# Designing an antibody Fv against the toxin RelE

The target is the addiction module toxin RelE from Bacillales: MSQDRYKIRFDKKAQREYDKLDGSVKGHVNKGLAKLRIRADTLGKELENKRNMKLHGCKELKFKGSGIRVIYRITGRTEDELEIVMILGVGDRDEDKAFKDASNRLADFLKNLEN

The starting Fv (heavy chain H:, light chain L:, each numbered sequentially; target residues carry no prefix): VH: EVKLHQSGAELVNPGASVKISCKAPGYIYLFDGMEWVKQRPGHGLEWIGEIFPKVGLINYNEKFKDKATFTADTSSNTAYMQLSSLTSDDSAVYYCAKGLLKYWGQGTTVTVSS VL: DIELTQSPSSMYASLGERVTITCKASQDIYKVVNWFQQKPGKSPKTLIYHASKLADGVPSRFSGSGSGQDYSLIISSLEFEDMGIYYCLQLGDTPWTFGGGTKLELK

Structure prediction before any mutation:
Amino acid sequence: MSQDRYKIRFDKKAQREYDKLDGSVKGHVNKGLAKLRIRADTLGKELENKRNMKLHGCKELKFKGSGIRVIYRITGRTEDELEIVMILGVGDRDEDKAFKDASNRLADFLKNLEN
Amino acid sequence: EVKLHQSGAELVNPGASVKISCKAPGYIYLFDGMEWVKQRPGHGLEWIGEIFPKVGLINYNEKFKDKATFTADTSSNTAYMQLSSLTSDDSAVYYCAKGLLKYWGQGTTVTVSS
Amino acid sequence: DIELTQSPSSMYASLGERVTITCKASQDIYKVVNWFQQKPGKSPKTLIYHASKLADGVPSRFSGSGSGQDYSLIISSLEFEDMGIYYCLQLGDTPWTFGGGTKLELK
Repeated sequence: MSQDRYKIRFDKKAQREYDKLDGSVKGHVNKGLAKLRIRADTLGKELENKRNMKLHGCKELKFKGSGIRVIYRITGRTEDELEIVMILGVGDRDEDKAFKDASNRLADFLKNLEN
Repeated sequence: EVKLHQSGAELVNPGASVKISCKAPGYIYLFDGMEWVKQRPGHGLEWIGEIFPKVGLINYNEKFKDKATFTADTSSNTAYMQLSSLTSDDSAVYYCAKGLLKYWGQGTTVTVSS
Repeated sequence: DIELTQSPSSMYASLGERVTITCKASQDIYKVVNWFQQKPGKSPKTLIYHASKLADGVPSRFSGSGSGQDYSLIISSLEFEDMGIYYCLQLGDTPWTFGGGTKLELK
């Protein structure tokens, strides 16, 4: 079996945010994402619900030099039985926007699992 | 089952460079990568670094950042490690590995002549 | 860098003996520990991953345990084919690092 514990997948909008990162910042973010393949459960900071934003069960990585954050949730499994790390948001120093976007995308993701 | 095939043994002069190849299954997912490891008698195993061709990420162990250079050709499913400015300390067996050090190539012996 | 201290560095053991090899990390490595065996002239072979999970095709006499900084590889009843060098590897944080190895020889 793979020694990875987690498979990284992106919400479509989060993918576009990731693609827009400049090269130096993207490099730092990529190193963090690579670590999530192994330690997604222990690496990121747990997020709590805030007014109008349901983030319970989500985690964040912060990249101090750039102010970028990656918001993610461990959910679902692949056909290979690896747990899935769903990347729900990438970038944006505006904390409120990043959390709101991640919360909306989580809601959409959960709806699609029921389908 | 992942099968990795490395290039053959190298006998090289001090100060020269050598390029080791490792052919593997393709790079399908964003974080499919290749790891490189050095083994010398009496010095155990050392992780040199890793390359993730699809994202363009290369992580070097700081110890090797001025010694090793990773490249890859995704169209031929081949990863490369170039070792520069060779000295006797670079004489070793070098492995490529995949699946986060789960599948190992057969090793490539590099001998730097005195 | 996370240092792995592997003990013993070498040992002699008899067929049928229970063998324990230890690996101590300089910090928590969250059970992301692999064990592998290397025979002379061969590539390393993964035995145990994630501290305690047996790799495919590995005999059940091999097992692993541990948490935090302290991990062990156990061979419940040594067989002749188990001779070789054993290494632990941490994947808790980069750079990935290996233990110094344990050479296991028949008494």

No binding was measured; every structure and outcome here is a computed prediction.

## 1. Positions H:31, L:50 and L:56

The first mutant swaps H:phenylalanine 31 to aspartate, L:histidine 50 to tryptophan and L:aspartate 56 to glutamate. In the starting design, our baseline, H:Phe31 packs against Ile8, Leu33, Ala34 and Arg37. L:His50 hydrogen-bonds to the Gln3 backbone and contacts Arg5, while L:Asp56 grazes Met1.

Predicted binding underperforms the baseline, and no reliable pose emerges. A charge in a largely hydrophobic patch is a plausible cause, though any of the swaps could contribute.

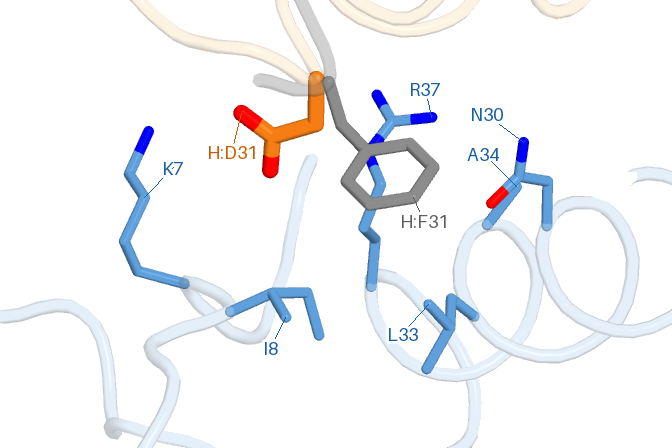
H:phenylalanine 31 to aspartate, overlaid on the earlier pose near Ile8, Leu33, Ala34 and Arg37, with the old side chain gray, the new one orange and target residues blue. Throughout, dashed lines are the polar contacts of just the one model drawn; a bond that most other predictions lack is treated as absent in the text.

## 2. Position H:100

We swap H:leucine 100 to histidine. The leucine packs against Ile38, and its backbone hydrogen-bonds to Gln3.

Against the baseline, the prediction is far worse. The mutant cannot be placed with confidence; a polar ring probably substitutes poorly for an aliphatic chain beside Ile38.

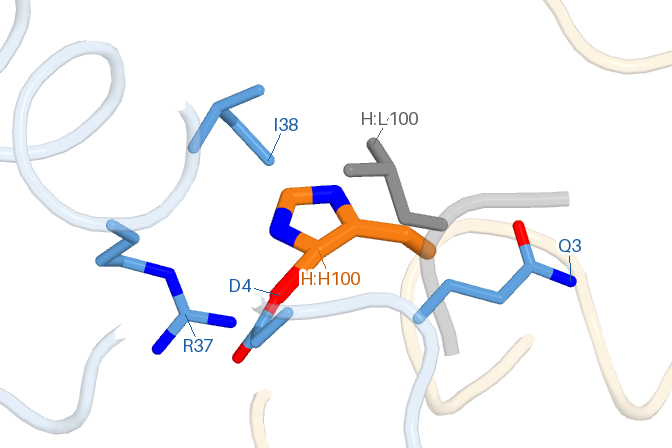
H:leucine 100 to histidine, with Gln3, Asp4, Arg37 and Ile38.

## 3. Positions H:52 and H:103

This mutant pairs H:phenylalanine 52 to tyrosine with H:tyrosine 103 to lysine. H:Phe52 lies against Ala34 and Arg37; H:Tyr103 brushes Met1.

The pair destabilizes the modelled complex. H:Tyr52 hydrogen-bonds to Arg37, H:Glu35 gains a salt bridge there, and H:Lys103 makes no lasting contact. However, H:Leu100 and L:Asn34 lose their hydrogen bonds to Gln3, which may outweigh the gains.

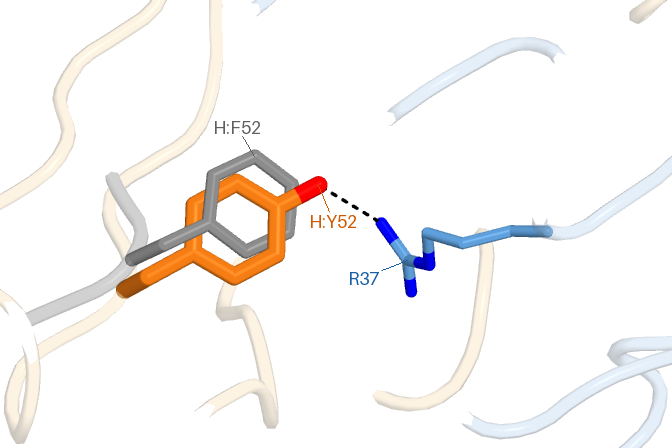
H:phenylalanine 52 to tyrosine beside Arg37, with the old binder overlaid on the new pose.

## 4. Position H:33

The swap is H:glycine 33 to alanine, at a CDR-H1 position with no steady target contact.

The binder is now predicted to bind tighter, and this mutant becomes the baseline. The methyl group just reaches Arg37, and H:Val55 replaces H:Leu57 against Asn30. So little new contact suggests an indirect benefit, perhaps a stiffer loop.

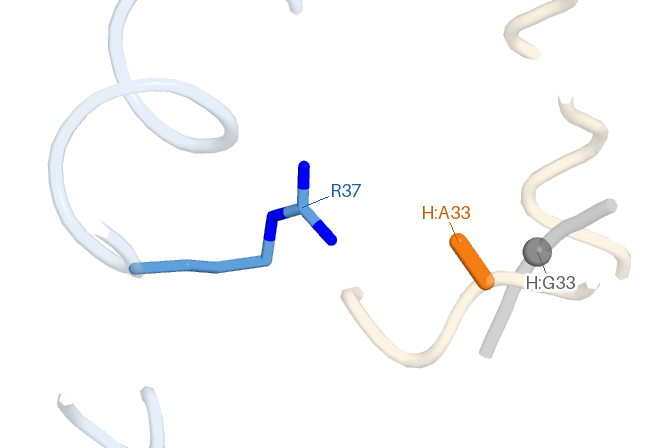
H:glycine 33 to alanine, with Arg37.

## 5. Positions H:101 and L:32

Here we combine H:leucine 101 to glycine with L:valine 32 to alanine. In the current baseline, H:Leu101 has no stable contact and L:Val32 packs against Ile38.

This form is predicted to grip the target more tightly, so both swaps stay. H:Gly101 grazes Gln3, L:Ala32 grazes Ile38, and the pose moves. H:Glu35 and H:Val37 reach Met1, and H:Glu35 hydrogen-bonds to Ser2, while H:Phe31 leaves Arg37 and H:Leu100 leaves Ile38. Less bulk may let the target's N-terminus settle deeper.

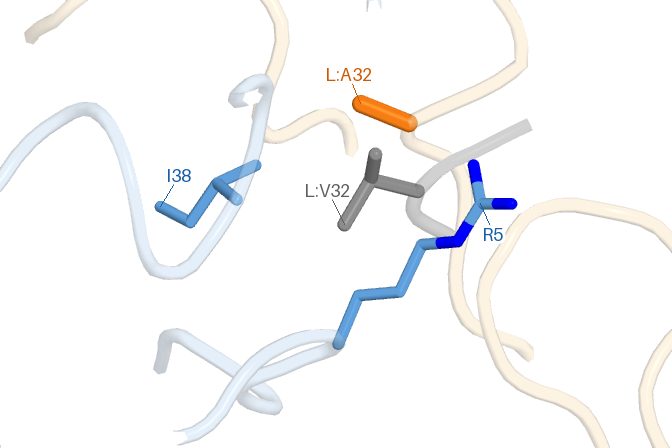
L:valine 32 to alanine, with Arg5 and Ile38.

## 6. Positions H:34, H:52 and H:102

The swaps are H:methionine 34 to threonine, H:phenylalanine 52 to leucine and H:lysine 102 to arginine. Only H:Phe52 has steady contacts, with Ala34 and Arg37.

Predicted binding outperforms the baseline, and all three are carried forward. H:Thr34 stays off the target, H:Leu52 skims Arg37, and H:Arg102 packs against Met1. In a shifted pose, H:Glu35 forms a salt bridge with Arg37, and H:Val55 meets Phe10 and hydrogen-bonds through its backbone to Gln15. H:Phe31 leaves Ile8, Phe10 and Asn30. Removing the ring may give Arg37 room to pair with the acid, but no swap is isolated.

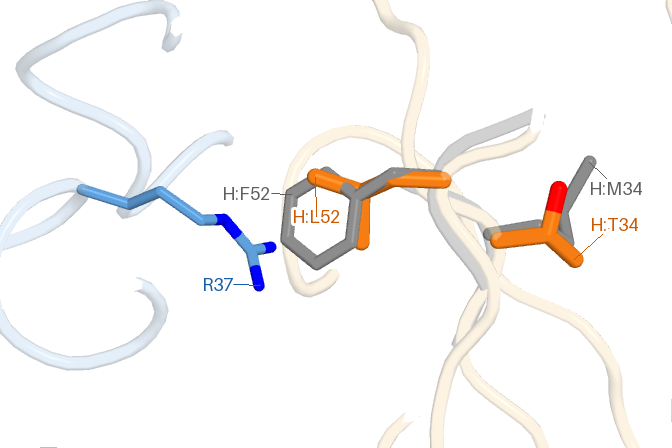
H:phenylalanine 52 to leucine and H:methionine 34 to threonine, with Arg37 and the old binder overlaid on the new pose.

## 7. Position L:92

We swap L:glycine 92 to serine. The glycine's backbone hydrogen-bonds to Arg39.

The computed result is worse than the baseline. Serine keeps that bond and adds another to Arg39, so the contacts do not explain the loss. Perhaps CDR-L3 prefers a backbone shape that glycine adopts more easily.

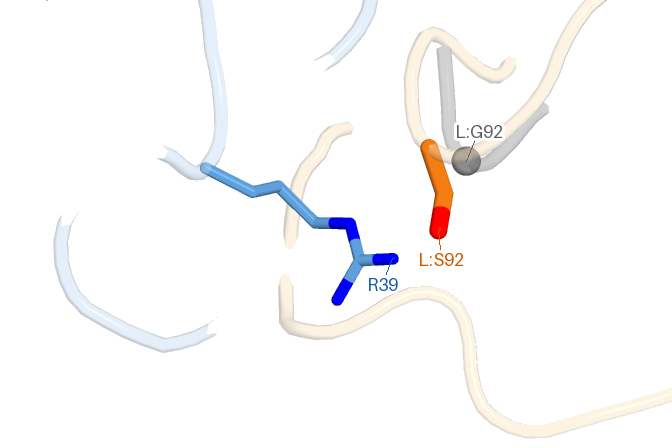
L:glycine 92 to serine, with Arg39.

## 8. Positions H:31, L:49 and L:96

This mutant carries H:phenylalanine 31 to tyrosine, L:tyrosine 49 to valine and L:tryptophan 96 to glycine. H:Phe31 now only brushes Lys7, Asp80 and Leu82. L:Tyr49 rests on Gln3, and L:Trp96 on Ala34.

Together they destabilize the predicted complex. H:Tyr31 remains marginal, L:Val49 contacts Met1 and Ser2, and L:Gly96 loses Ala34. L:Ala32 replaces L:Leu91 against Ile38 and L:Thr94 meets Lys31, but the bond from L:Gly92 to Arg39 disappears. Removing the indole may unsettle CDR-L3.

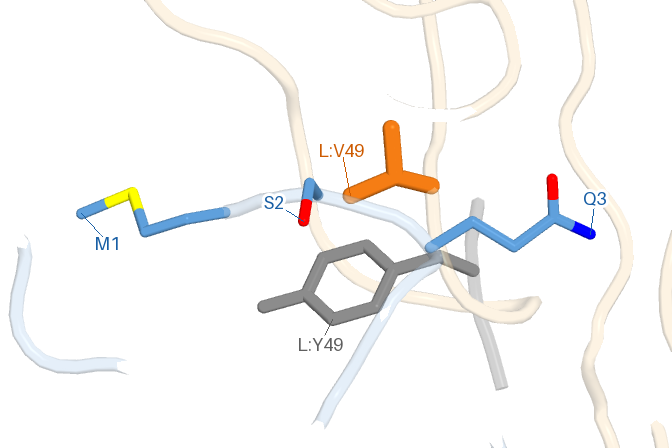
L:tyrosine 49 to valine, with Met1, Ser2 and Gln3.

## 9. Position H:30

Next comes H:leucine 30 to methionine. The leucine's backbone hydrogen-bonds to Lys7.

The binder is expected to bind about as before, and the baseline stands. Methionine holds no steady contact, which suggests the Lys7 bond contributes little.

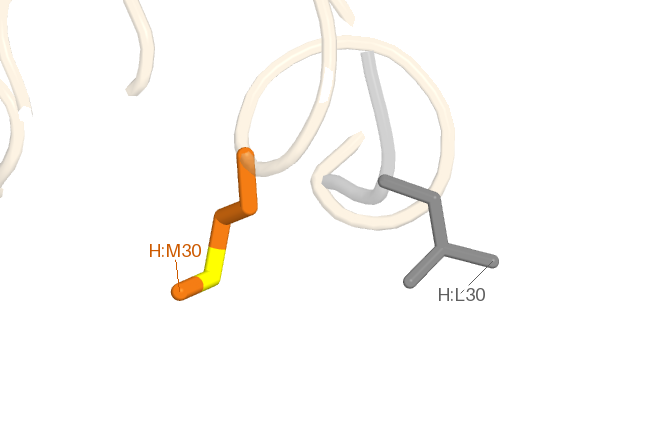
H:leucine 30 to methionine, with the old binder overlaid on the new pose and no target residue close enough to draw.

## 10. Positions H:102, L:30 and L:55

We combine H:arginine 102 to glycine, L:tyrosine 30 to lysine and L:alanine 55 to isoleucine. H:Arg102 contacts Met1, L:Tyr30 lies against Arg39, and L:Ala55 has no steady partner.

This form grips about as tightly in the model, and we keep the baseline. H:Gly102 hydrogen-bonds to Gln3 through its backbone, L:Lys30 still contacts Arg39, and L:Ile55 meets Gln3. H:Leu100 trades Gln3 for Ile38, H:Tyr103 bonds to the Met1 backbone, and H:Lys54 approaches the like-charged Arg9. Gains and losses may cancel.

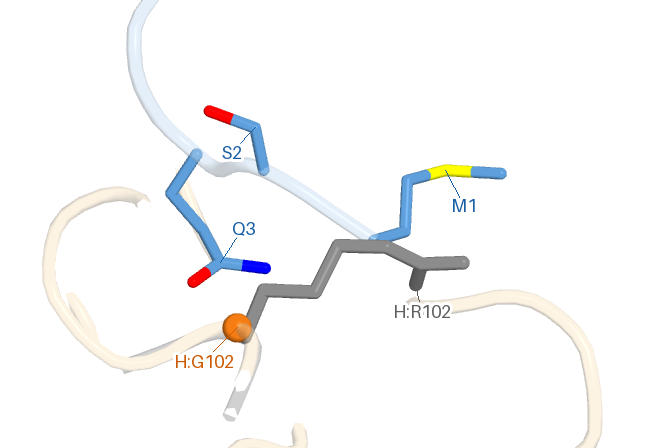
H:arginine 102 to glycine, with Met1, Ser2 and Gln3.

## 11. Positions L:50 and L:96

The swaps are L:histidine 50 to leucine and L:tryptophan 96 to leucine. The histidine grazes Gln3, and the tryptophan packs against Ala34.

Predicted binding falls below the baseline. L:Leu50 skims Gln3 and Arg5, while L:Leu96 misses Ala34. The pose changes: L:Tyr30 bonds to Arg39 and L:Ala32 replaces L:Leu91 against Ile38, but H:Glu35 loses its Arg37 salt bridge and H:Leu100 leaves Gln3. Leucine may be too small to replace the indole.

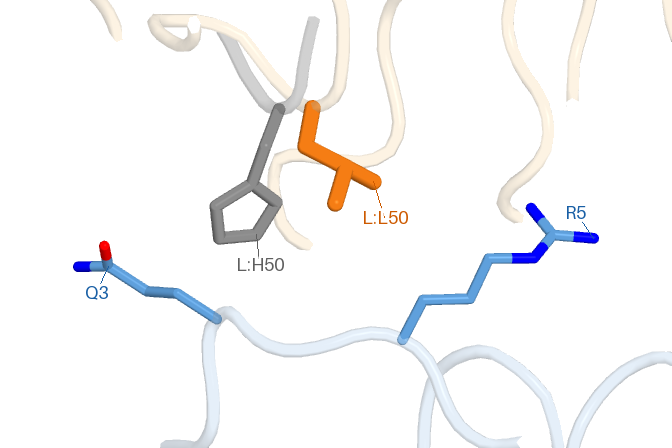
L:histidine 50 to leucine, with Gln3, Arg5 and the old binder overlaid on the new pose.

## 12. Position H:28

We swap H:isoleucine 28 to threonine, in CDR-H1. The isoleucine makes no lasting target contact.

The prediction is roughly equivalent to the baseline, which stays. Threonine also remains clear of the target, so polarity here probably matters little.

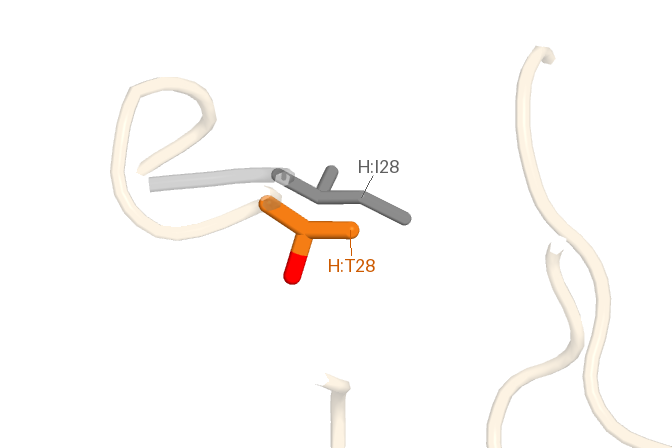
H:isoleucine 28 to threonine, with no target residue near enough to show.

## 13. Positions H:50 and L:96

This mutant joins H:glutamate 50 to tyrosine with L:tryptophan 96 to serine. The glutamate forms a salt bridge with Arg37, and the tryptophan covers Ala34.

The pair strongly destabilizes the predicted complex, leaving no trustworthy pose. Losing a charge partner and a large packing surface together is the likely cause, though we cannot separate their shares.

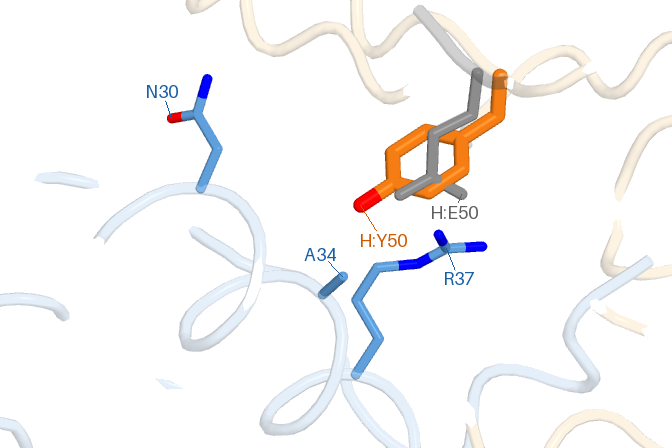
H:glutamate 50 to tyrosine, with Asn30, Ala34 and Arg37.

## 14. Positions H:52, H:56 and H:57

These swaps all lie in CDR-H2: H:leucine 52 to valine, H:glycine 56 to serine and H:leucine 57 to tyrosine. H:Leu52 grazes Arg37, H:Gly56 grazes Tyr18, and H:Leu57 packs against Asn30 and Leu33.

The binder is predicted to bind more loosely. H:Val52 loses contact, H:Ser56 brushes Gln15, Tyr18, Asp19 and Lys26, and H:Tyr57 keeps leucine's partners. As the pose shifts, L:Thr94 bonds to Lys31, but H:Asn59 loses its bond to the Asn30 backbone. Added bulk may push the loop out of place.

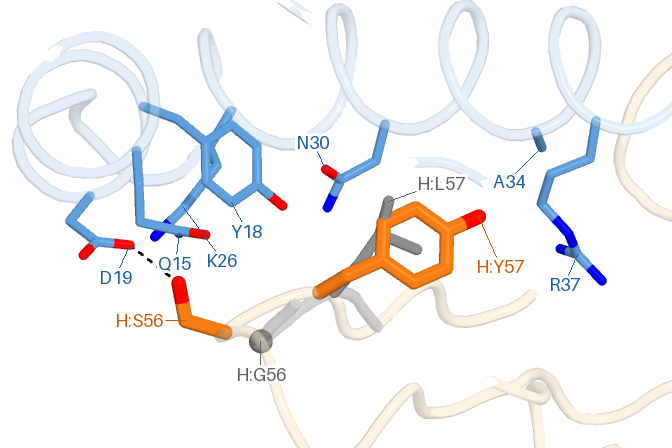
H:leucine 57 to tyrosine and H:glycine 56 to serine, with Gln15, Tyr18, Asp19, Lys26 and Asn30.

## 15. Position L:49

The swap is L:tyrosine 49 to glutamine, at a framework position resting on Gln3.

The modelled grip is about as tight, so the baseline is unchanged. Glutamine also packs against Gln3, suggesting this contact needs no aromatic ring.

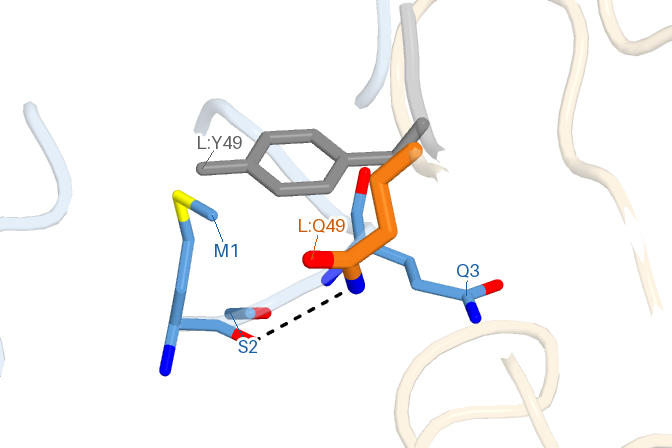
L:tyrosine 49 to glutamine, with Met1, Ser2 and Gln3.

## 16. Positions H:100 and L:91

We pair H:leucine 100 to arginine with L:leucine 91 to phenylalanine. H:Leu100 contacts Gln3 and Asp4; L:Leu91 contacts Ile38.

Predicted binding falls far short of the baseline. H:Arg100 packs against Gln3 and bonds to it through its backbone, but loses Asp4. L:Phe91 touches Gln3 and Ile38, and L:Gly92 loses its Arg39 bond. The larger residues may crowd the site; as with histidine earlier, H:100 may also resist polar replacements.

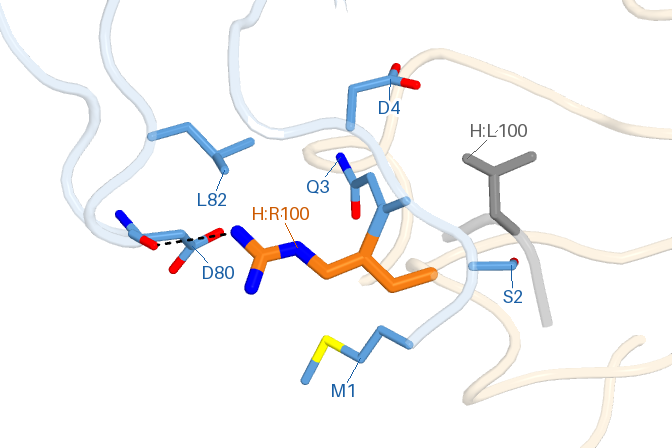
H:leucine 100 to arginine, with Met1, Ser2, Gln3, Asp4 and the old binder overlaid on the new pose.

## 17. Position H:101

Swapping H:glycine 101 to leucine restores the starting residue. The glycine lightly touches Met1.

The computed result is worse than the baseline. Leucine finds no steady partner, and the pose moves. H:Leu100 trades Gln3 and Asp4 for Arg5 and Ile38, L:Tyr49 leaves Gln3, and L:His50 bonds to Asp4. This lone reversion supports glycine's value, probably in letting CDR-H3 fit the target's N-terminus.

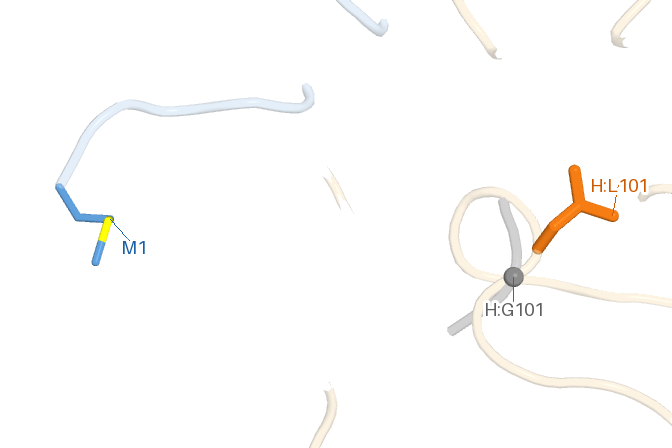
H:glycine 101 to leucine, with Met1.

## What the predictions favor

The best design is mutant 6, carrying H:Ala33, H:Thr34, H:Leu52, H:Gly101, H:Arg102 and L:Ala32. It is predicted to bind far better than the start, with a moderately confident interface.

Its sequence: VH: EVKLHQSGAELVNPGASVKISCKAPGYIYLFDATEWVKQRPGHGLEWIGEILPKVGLINYNEKFKDKATFTADTSSNTAYMQLSSLTSDDSAVYYCAKGLGRYWGQGTTVTVSS VL: DIELTQSPSSMYASLGERVTITCKASQDIYKAVNWFQQKPGKSPKTLIYHASKLADGVPSRFSGSGSGQDYSLIISSLEFEDMGIYYCLQLGDTPWTFGGGTKLELK

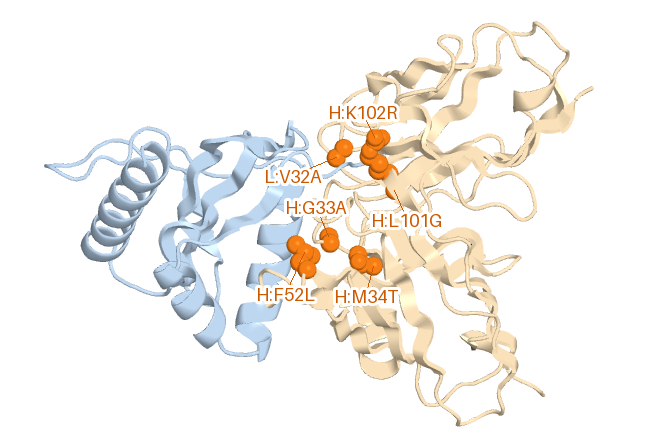
The final complex, with the target pale blue, the binder pale orange and side chains differing from the start as orange spheres.

Along the target's helical face, the predictions favor acids at H:35 and H:50 for Arg37, and at L:93 for Lys35. Hydrophobic side chains supply the packing: H:Val55 on Phe10, H:Leu57 on Asn30 and Leu33, L:Leu91 on Ile38, and L:Trp96 on Ala34. H:Ile58 and H:Asn59 hydrogen-bond to Asn30, and the L:Gly92 backbone holds Arg39.

At the target's N-terminus, they favor H:Gly99 pairing with the Gln3 backbone, leucine at H:100 and glycine at H:101. Alanine is preferred to glycine at H:33, while H:28, H:30 and L:49 tolerate the single swaps tried.

They disfavor histidine at H:100, leucine at H:101 and serine at L:92. Shrinking L:Trp96, removing the H:50 acid and enlarging H:56 and H:57 also look risky, although each was tested only alongside other swaps.